Side-chain substitutions in a minibinder against UDP-N-acetylglucosamine 2-epimerase

A tyrosine at the start of a helix, offering both an aromatic ring and a hydroxyl group, marked the binding site on a UDP-N-acetylglucosamine 2-epimerase from Bacillota. Around it lay hydrophobic side chains and, farther along, a polar patch of arginines and histidines. The binder was a 63-residue protein that met this surface with two helices.

Target sequence: MYDAFDKYSKILNVKDIKLNTLFGEEIDVPKKFYYLTCHREENTKDDQTLLEIFKAMNDLDYPTIYPVHPRNKKRASRLNNLYNFKNIILCEPVGYLESTCLVKNAEKIVTDSGGLQREAFFANKKCVTLLDFECWPETMVENRNNLSKPIKSDILNNLNKIQKINDNYRPFGDGNSAMKIVDLLYKSYSERK

Starting binder sequence: DKLKEDFKDSFDYFILMVNSAYEYYELAKKIADTEEAKKKFISTLGDIIIEFILDVIDVLKEN

Predicted structure:
């Protein structure tokens, strides 16, 4: 029993994660970092939009880990090289275990993923969501998660808002995920026509 | 063409995430409460499926 619990908890150690950069290097996770995931069409569709996001993350006081969705590798790599951003680590996609561990150890989360918003909330990590609609209103109390436009000043402004955590507030129950999935799909379809 | 490539990239990403979530579930079953492991796995699969559906929609909008 002891060995099983010890083994399980150590399997999620951030020190054991290796990041494969898009430029062929294997590196360790920085001691302090921000975590970015970004692959929705509205955030990656053109150079200017993705560039605004990169400019915001590059200005932060710690490096940003950005696992790049395969569909976005070319644009992300090109913009990073063209503008010589030095504070963003573009890397290959990470698995779910690694992603969960990165969320638990990041300073703050910036994402356009519905699932990552909830993971950040459960980990008590400040989240800024790059969407124009509320996937999970339950996460947005007390600056725990703020919506942001993909504009440098908006992202930085929302990252600076201070979250307040109430341990008695437990809004998510099991079984409700299916209904929220349907609602999210409907909103995404209706708003993007 | 670009449509086929984008769809393949999205599908490969989806498969990566499903396999990773399943590996996590198998580990959780071995060392923790099986019922909590099942709940986490189902919730995680739901999130992965939503992300894939949104990826497909994004690919169609881009092409």
């Amino acid at each position: 029993m002891y060995d099983a619990f010890d083994k399980y908890s150590k399997i999620l150690n951030v020190k054991d994660i290796k990041l494969n950069t898009l430029f062929g290097e294997e590196i360790d996770v920085p001691k302090k970092f921000y975590y970015l995931t970004c692959h929705r069409e509205e955030n990656t569709k053109d150079d200017q939009t993705l560039l605004e996001i990169f400019k915001a993350m590059n200005d932060l006081d710690y490096p940003t880990i950005y696992p790049v969705h395969p569909r976005n590798k070319k644009r992300a790599s090109r913009l990073n090289n063209l503008y010589n951003f030095k504070n963003i680590i573009l890397c290959e996609p990470v698995g779910y275990l690694e992603s969960t561990c990165l969320v638990k150890n990041a300073e703050k989360i910036v994402t356009d993923s519905g699932g990552l918003q909830r993971e950040a909330f459960f980990a008590n990590k400040k989240c800024v969501t790059l969407l124009d609609f509320e996937c999970w209103p339950e996460t947005m109390v007390e600056n725990r998660n703020n919506l942001s436009k993909p504009i440098k000043s908006d992202i930085l402004n929302n990252l600076n808002k201070i979250q307040k955590i109430n341990d008695n507030y437990r809004p998510f129950g099991d079984g409700n995920s299916a209904m929220k999935i349907v609602d999210l799909l409907y909103k995404s379809y209706s708003e993007r026509k | 063409d670009k449509l086929k490539e984008d769809f393949k990239d999205s599908f490969d990403y989806f498969i990566l995430m499903v396999n990773s979530a399943y590996e996590y579930y198998e580990l959780a079953k071995k060392i923790a409460d099986t019922e909590e492991a099942k709940k986490k796995f189902i919730s995680t699969l739901g999130d992965i499926i939503i992300e894939f559906i949104l990826d497909v929609i994004d690919v169609l909008k881009e092409n």

All structures and changes in binding described here were predicted by computation, and none was confirmed by measurement. Each trial made substitutions in the best binder so far, the incumbent, and was judged against it.

The first trial combined Y24F/V59Y. Y24, in the binder's first helix, lay against target Y8, Y96 and L97, while V59, in the second, touched target R71. Bearing these substitutions, the binder was predicted to bind much less strongly. It could not be placed reliably on the target, so the effects of removing one hydroxyl and adding a bulky ring could not be separated.

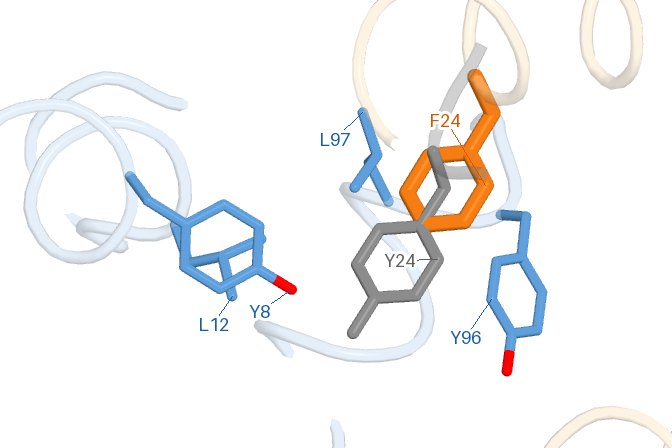
Y24F overlaid on the incumbent's pose near target Y8, Y96 and L97, with the old side chain gray, the new one orange and target residues blue. The close-ups each come from a single predicted structure, whose polar contacts are dashed; the description keeps to bonds found in a majority of the models.

The second trial made D9E/V59A, lengthening a first-helix acid that rested on target P70 and R71 and trimming the valine beside R71. Our model estimated that the pair diminished binding. The binder's placement was again uncertain. Both substitutions may have disturbed the fit around the arginine, but neither could be blamed individually.

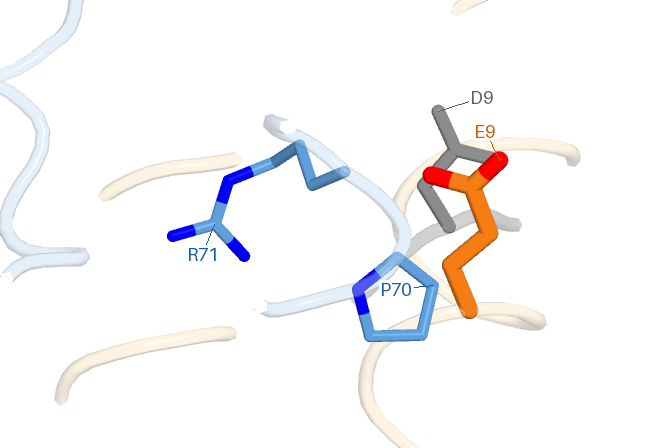
D9E beside target P70 and R71.

The third trial made D58N. In the second helix, D58 formed a salt bridge with target R40 and a hydrogen bond to the backbone of target E41, though it also lay near the like charges of target E41 and E42. The predicted binding outcome, relative to the incumbent, was a large loss. No dependable complex emerged. Asparagine keeps aspartate's shape without its charge, suggesting that attraction to R40 outweighed any repulsion from the glutamates.

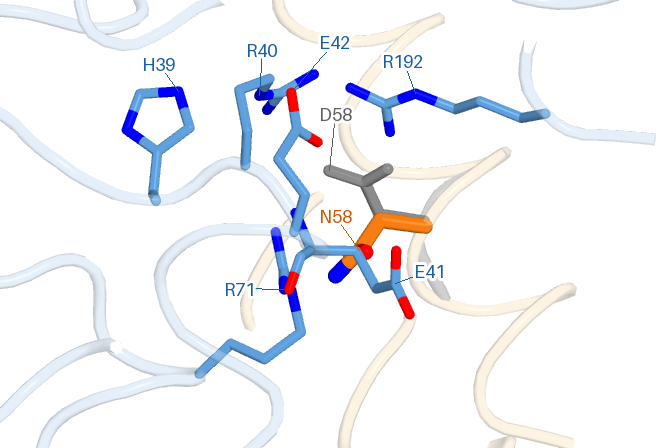
D58N overlaid on the incumbent's pose near target R40, E41 and E42.

The fourth trial made M17I, replacing a first-helix methionine that leaned on target Y96. With isoleucine there, the binder was expected to bind much less strongly. Its position on the target was unresolved. Isoleucine branches close to the backbone and may have lacked the reach and flexibility needed beside the tyrosine.

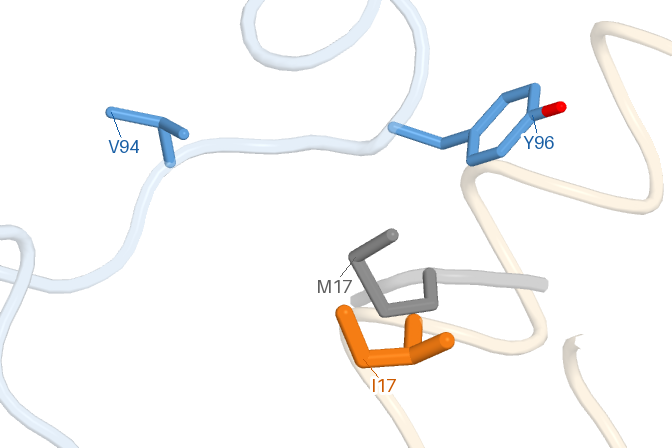
M17I near target V94 and Y96.

The fifth trial made I53V, shortening a second-helix side chain that touched target L185. Our model estimated that binding was essentially unchanged. Valine kept no lasting contact with the target, so the contact with L185 probably contributed little. The incumbent was retained.

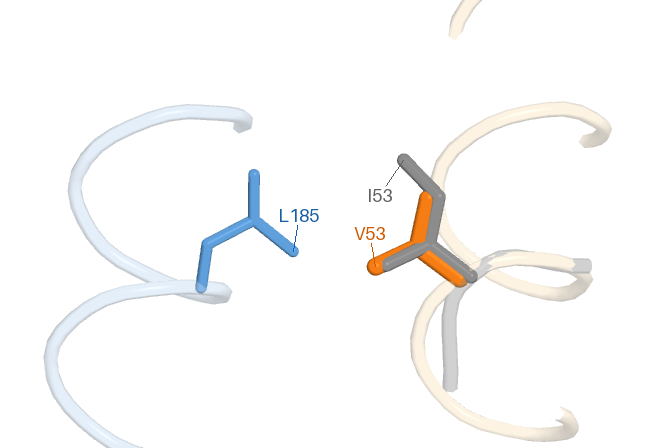
I53V near target L185.

The sixth trial made D55W. From the second helix, D55 formed salt bridges with target R40 and R71 and a hydrogen bond with target H69. Against the incumbent, the computed outcome was a large loss. No credible binding arrangement was found. A bulky, neutral indole could not replace those salt bridges and may also have crowded the polar patch.

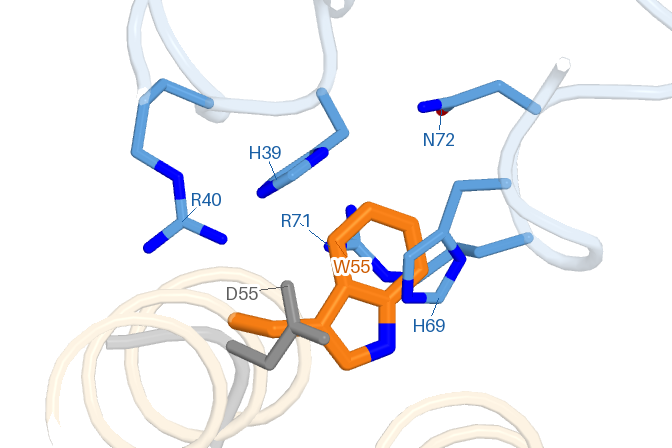
D55W overlaid on the incumbent's pose among target R40, H69 and R71.

The seventh trial combined M17Q/K40H. M17 rested on target Y96, while K40, in the second helix, hydrogen-bonded to that tyrosine and formed a salt bridge with target E119. Bearing both substitutions, the binder was predicted to bind much more strongly, and it became the incumbent.

Binder Q17 hydrogen-bonded to the backbone of target V94 and Y96 and lay against G95. Binder H40 gave up the salt bridge but kept a hydrogen bond to target Y96, while nestling against both Y96 and Y8. Elsewhere, binder S10 gained a hydrogen bond to target R71, and binder L16 and A21 reached target G95 and Y96, respectively. An amide that satisfied backbone groups and a ring that fitted against two tyrosines plausibly seated the binder better, although neither substitution was tested alone.

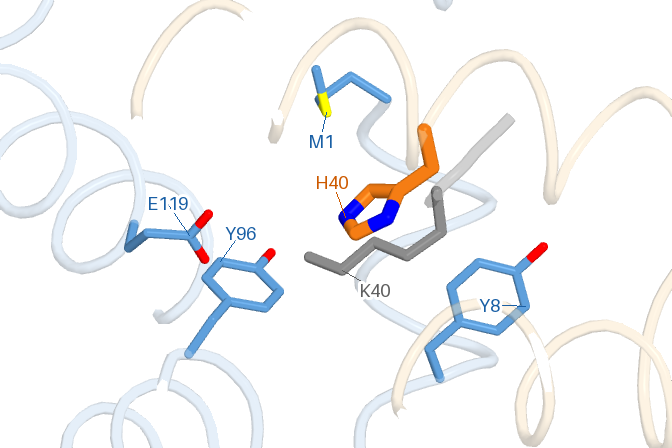
K40H near target Y8, Y96 and E119.

The eighth trial made S20G. In the first helix, S20 sat against target G95 and Y96 and hydrogen-bonded to the backbone of Y96 and L97. Our model estimated that S20G diminished binding. Glycine only grazed target Y96 and L97, while binder Q17 lost contact with target G95 and binder Y24 with target I11. The serine's hydroxyl had probably anchored this stretch, and glycine may also have loosened the helix.

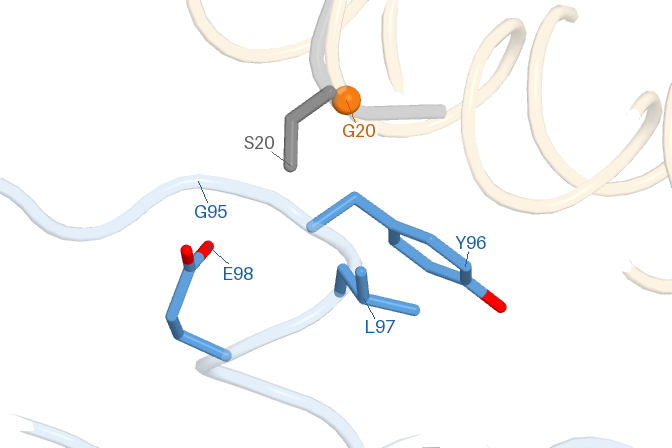
S20G beside target G95, Y96 and L97.

The ninth trial made Y24F alone. In the incumbent, Y24 touched target Y8, I11, Y96, L97 and T100. The predicted outcome of this comparison was a loss. Phenylalanine kept target Y8, Y96 and L97 but no longer reached I11 or T100, and a hydrogen bond between the backbone of binder A37 and target Y8 disappeared. The hydroxyl seemed to help the ring fill its space, even without a hydrogen bond of its own.

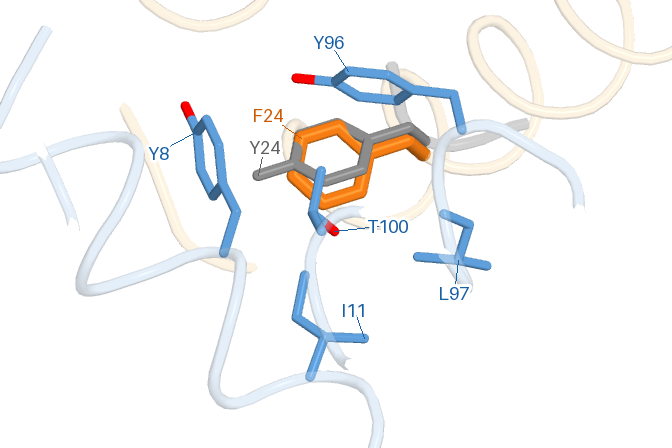
Y24F among target Y8, I11, Y96, L97 and T100.

The tenth trial made K8R at a first-helix position with no persistent target contact. Carrying K8R, the binder was predicted to bind with about the same strength. Arginine also stayed clear of the target, as might be expected of a conservative exchange outside the interface, and it was not kept.

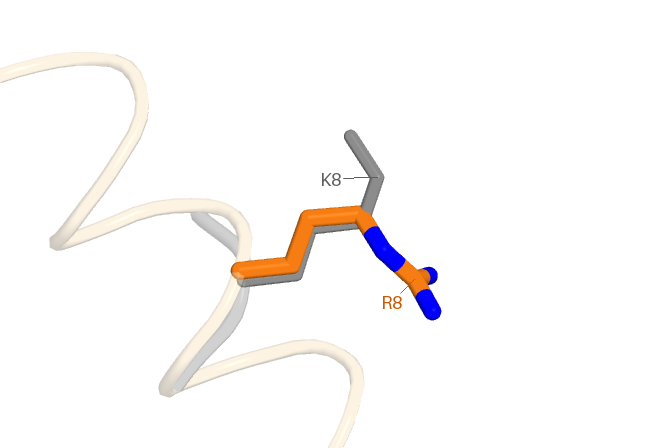
K8R, with no target residue close enough to be drawn.

The eleventh trial combined Y13A/D47A. Y13, in the first helix, covered target H69, P70 and P93, while D47, in the second, touched target G115 and formed a salt bridge with R118. Our model estimated that the pair greatly diminished binding. The variant had no well-defined placement. Aromatic packing and a charge pair had been removed together, and either or both could have been responsible.

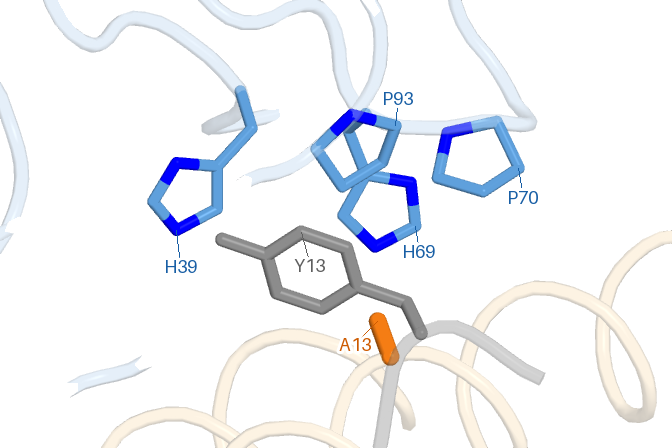
Y13A near target H69, P70 and P93.

The twelfth trial combined A32I/D55W. A32, in the loop between the binder's helices, touched target Y8, while D55 still engaged target R40, H69 and R71. Compared with the incumbent, the modelled outcome was a large loss. The complex was too uncertain to read contacts from. D55W alone had been similarly damaging in the starting design and probably sufficed here, leaving the effect of A32I unknown.

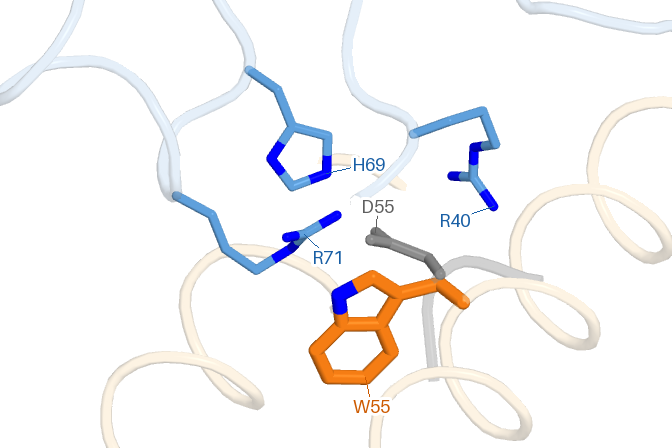
D55W overlaid on the incumbent's pose near target R40, H69 and R71.

The thirteenth trial combined E5K/Y13E in the first helix. E5 had no regular target contact, whereas Y13 lay across target H69, P70 and P93. With both substitutions, the binder was expected to bind much less strongly. Binder K5 remained off the target, and E13 touched target H69 and P70 but missed P93. Binder L16, A21 and Y24 also lost contacts with target G95, Y96 and T100, respectively. Aromatic rings pack well on prolines, making the loss of tyrosine the likelier cause, although the charge reversal at position 5 could have contributed.

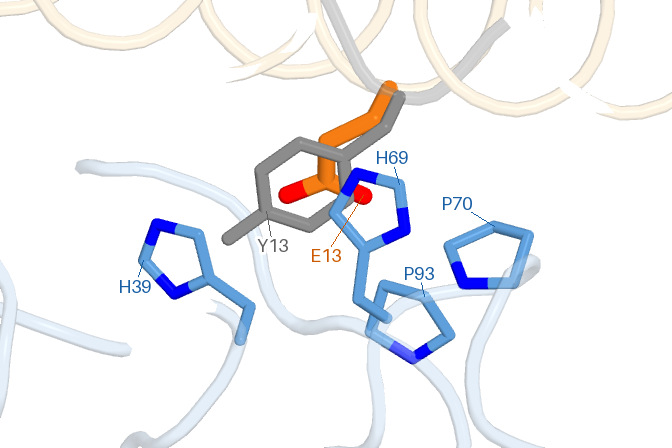
Y13E near target H69, P70 and P93.

The fourteenth trial made L54E. This second-helix leucine hydrogen-bonded to target R40 through its backbone. Our model estimated that L54E sharply diminished binding. Glutamate lay against R40 and formed a salt bridge with it in place of the backbone bond, so the contacts alone did not explain the result. Another acid among binder E51, D55 and D58 may have crowded like charges, or the leucine may have supported the binder's fold.

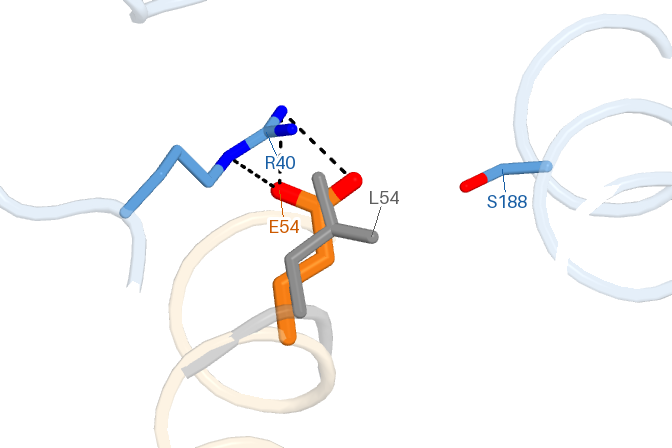
L54E near target R40 and S188.

The fifteenth trial made Y24W, enlarging the ring that sat among target Y8, I11, Y96, L97 and T100. Set against the incumbent, the predicted outcome was a loss. Tryptophan added a hydrogen bond to the backbone of target Y8 but missed T100, and binder H40 no longer packed against target Y96. Since phenylalanine had also missed T100, the site appeared to suit tyrosine's particular length and shape.

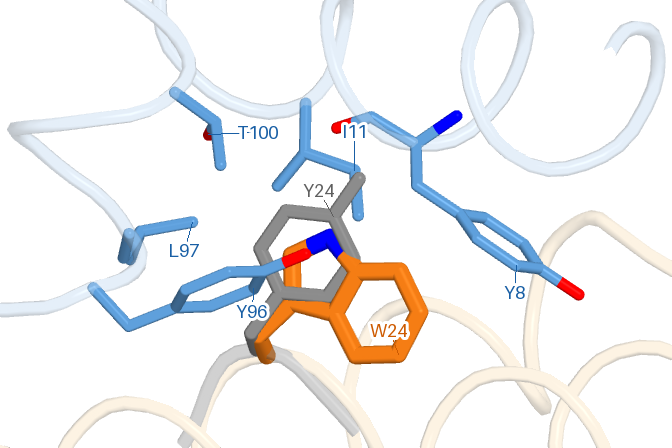
Y24W among target Y8, I11, Y96, L97 and T100.

The sixteenth trial made E36W. Early in the second helix, E36 touched target A4 and hydrogen-bonded to its backbone. Bearing E36W, the binder was predicted to bind about as strongly as before. Tryptophan rested on target A4 and Y8, but binder A28, A37 and H40 lost their contacts with Y8. The new packing apparently just offset what it displaced, and the incumbent stayed.

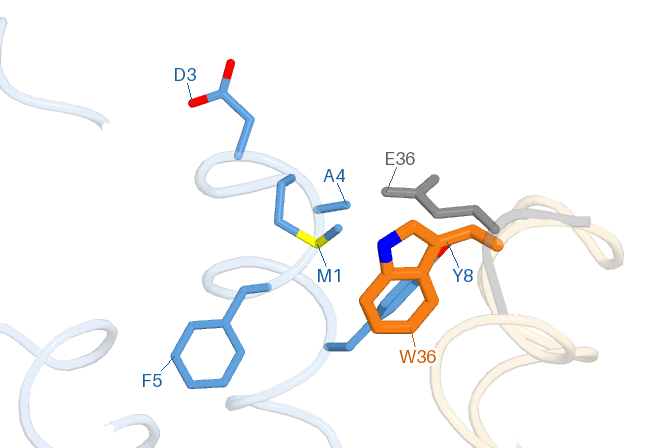
E36W near target A4 and Y8.

The seventeenth trial made L27R, replacing a first-helix leucine that lay against target I11 and L97. Our model estimated that L27R boosted binding, and the variant became the incumbent. Arginine preserved both contacts and added a hydrogen bond to the backbone of target I11. Its hydrocarbon stem probably stood in for leucine while its polar tip reached a backbone carbonyl.

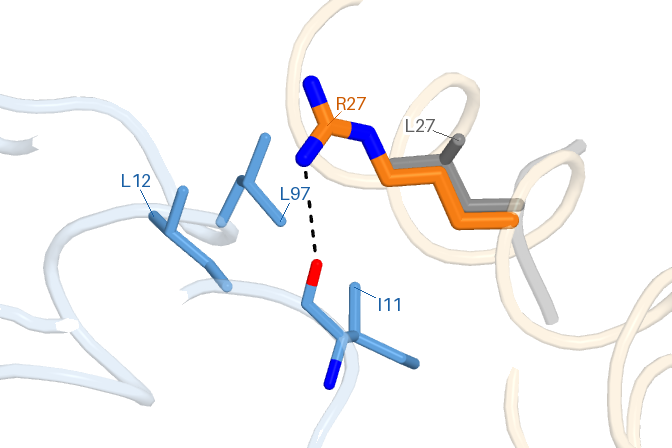
L27R near target I11, L12 and L97.

The eighteenth trial made I50M at a second-helix position touching target I181 and L184. With the incumbent as reference, the computed outcome was a wash. Methionine touched the same residues, suggesting that either hydrophobic shape suited this patch. Isoleucine was retained.

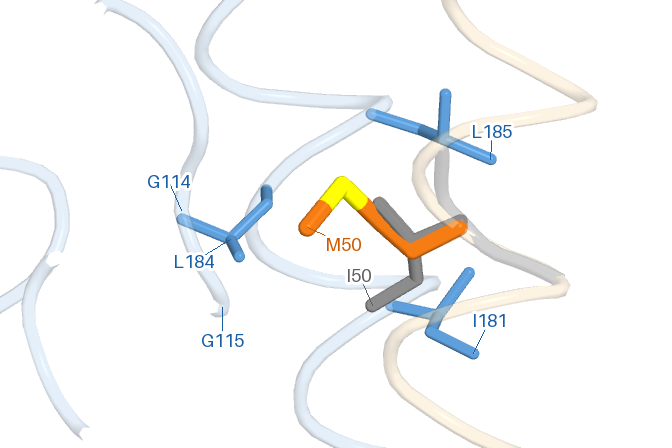
I50M near target I181 and L184.

The best design overall carried M17Q/L27R/K40H. It was predicted to bind much more strongly than the starting binder, through a confidently modelled interface.

Final binder sequence: DKLKEDFKDSFDYFILQVNSAYEYYERAKKIADTEEAKKHFISTLGDIIIEFILDVIDVLKEN

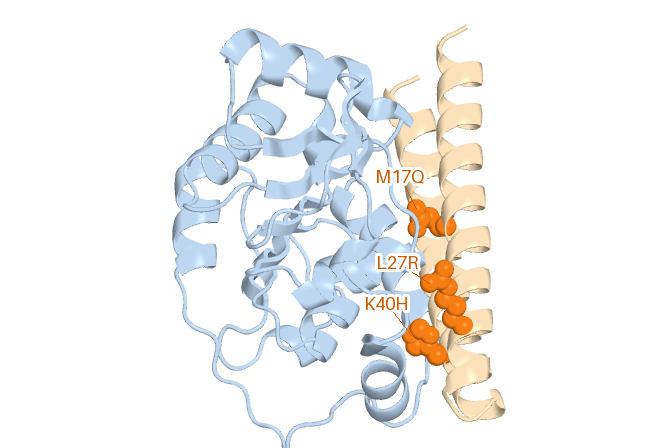
The final complex, with the target pale blue, the binder pale orange and the M17Q/L27R/K40H side chains as orange spheres.

Around target Y96 and Y8, the predictions favored a binder that combined close packing with hydrogen bonds, especially to the target's backbone. This meant glutamine at binder position 17 together with histidine at 40, serine at 20, tyrosine at 24 and arginine at 27. Isoleucine at 17, glycine at 20, and phenylalanine or tryptophan at 24 were disfavored.

At the basic patch, the predictions favored keeping binder D55 and D58 opposite target R71 and R40. Removing either charge was costly, but so was adding an acid in place of binder L54. Binder Y13 against the target's prolines and D47 against target R118 also appeared worth preserving, although they were changed only in combinations. Binder positions 8, 36, 50 and 53 tolerated the replacements tried but offered no predicted gain.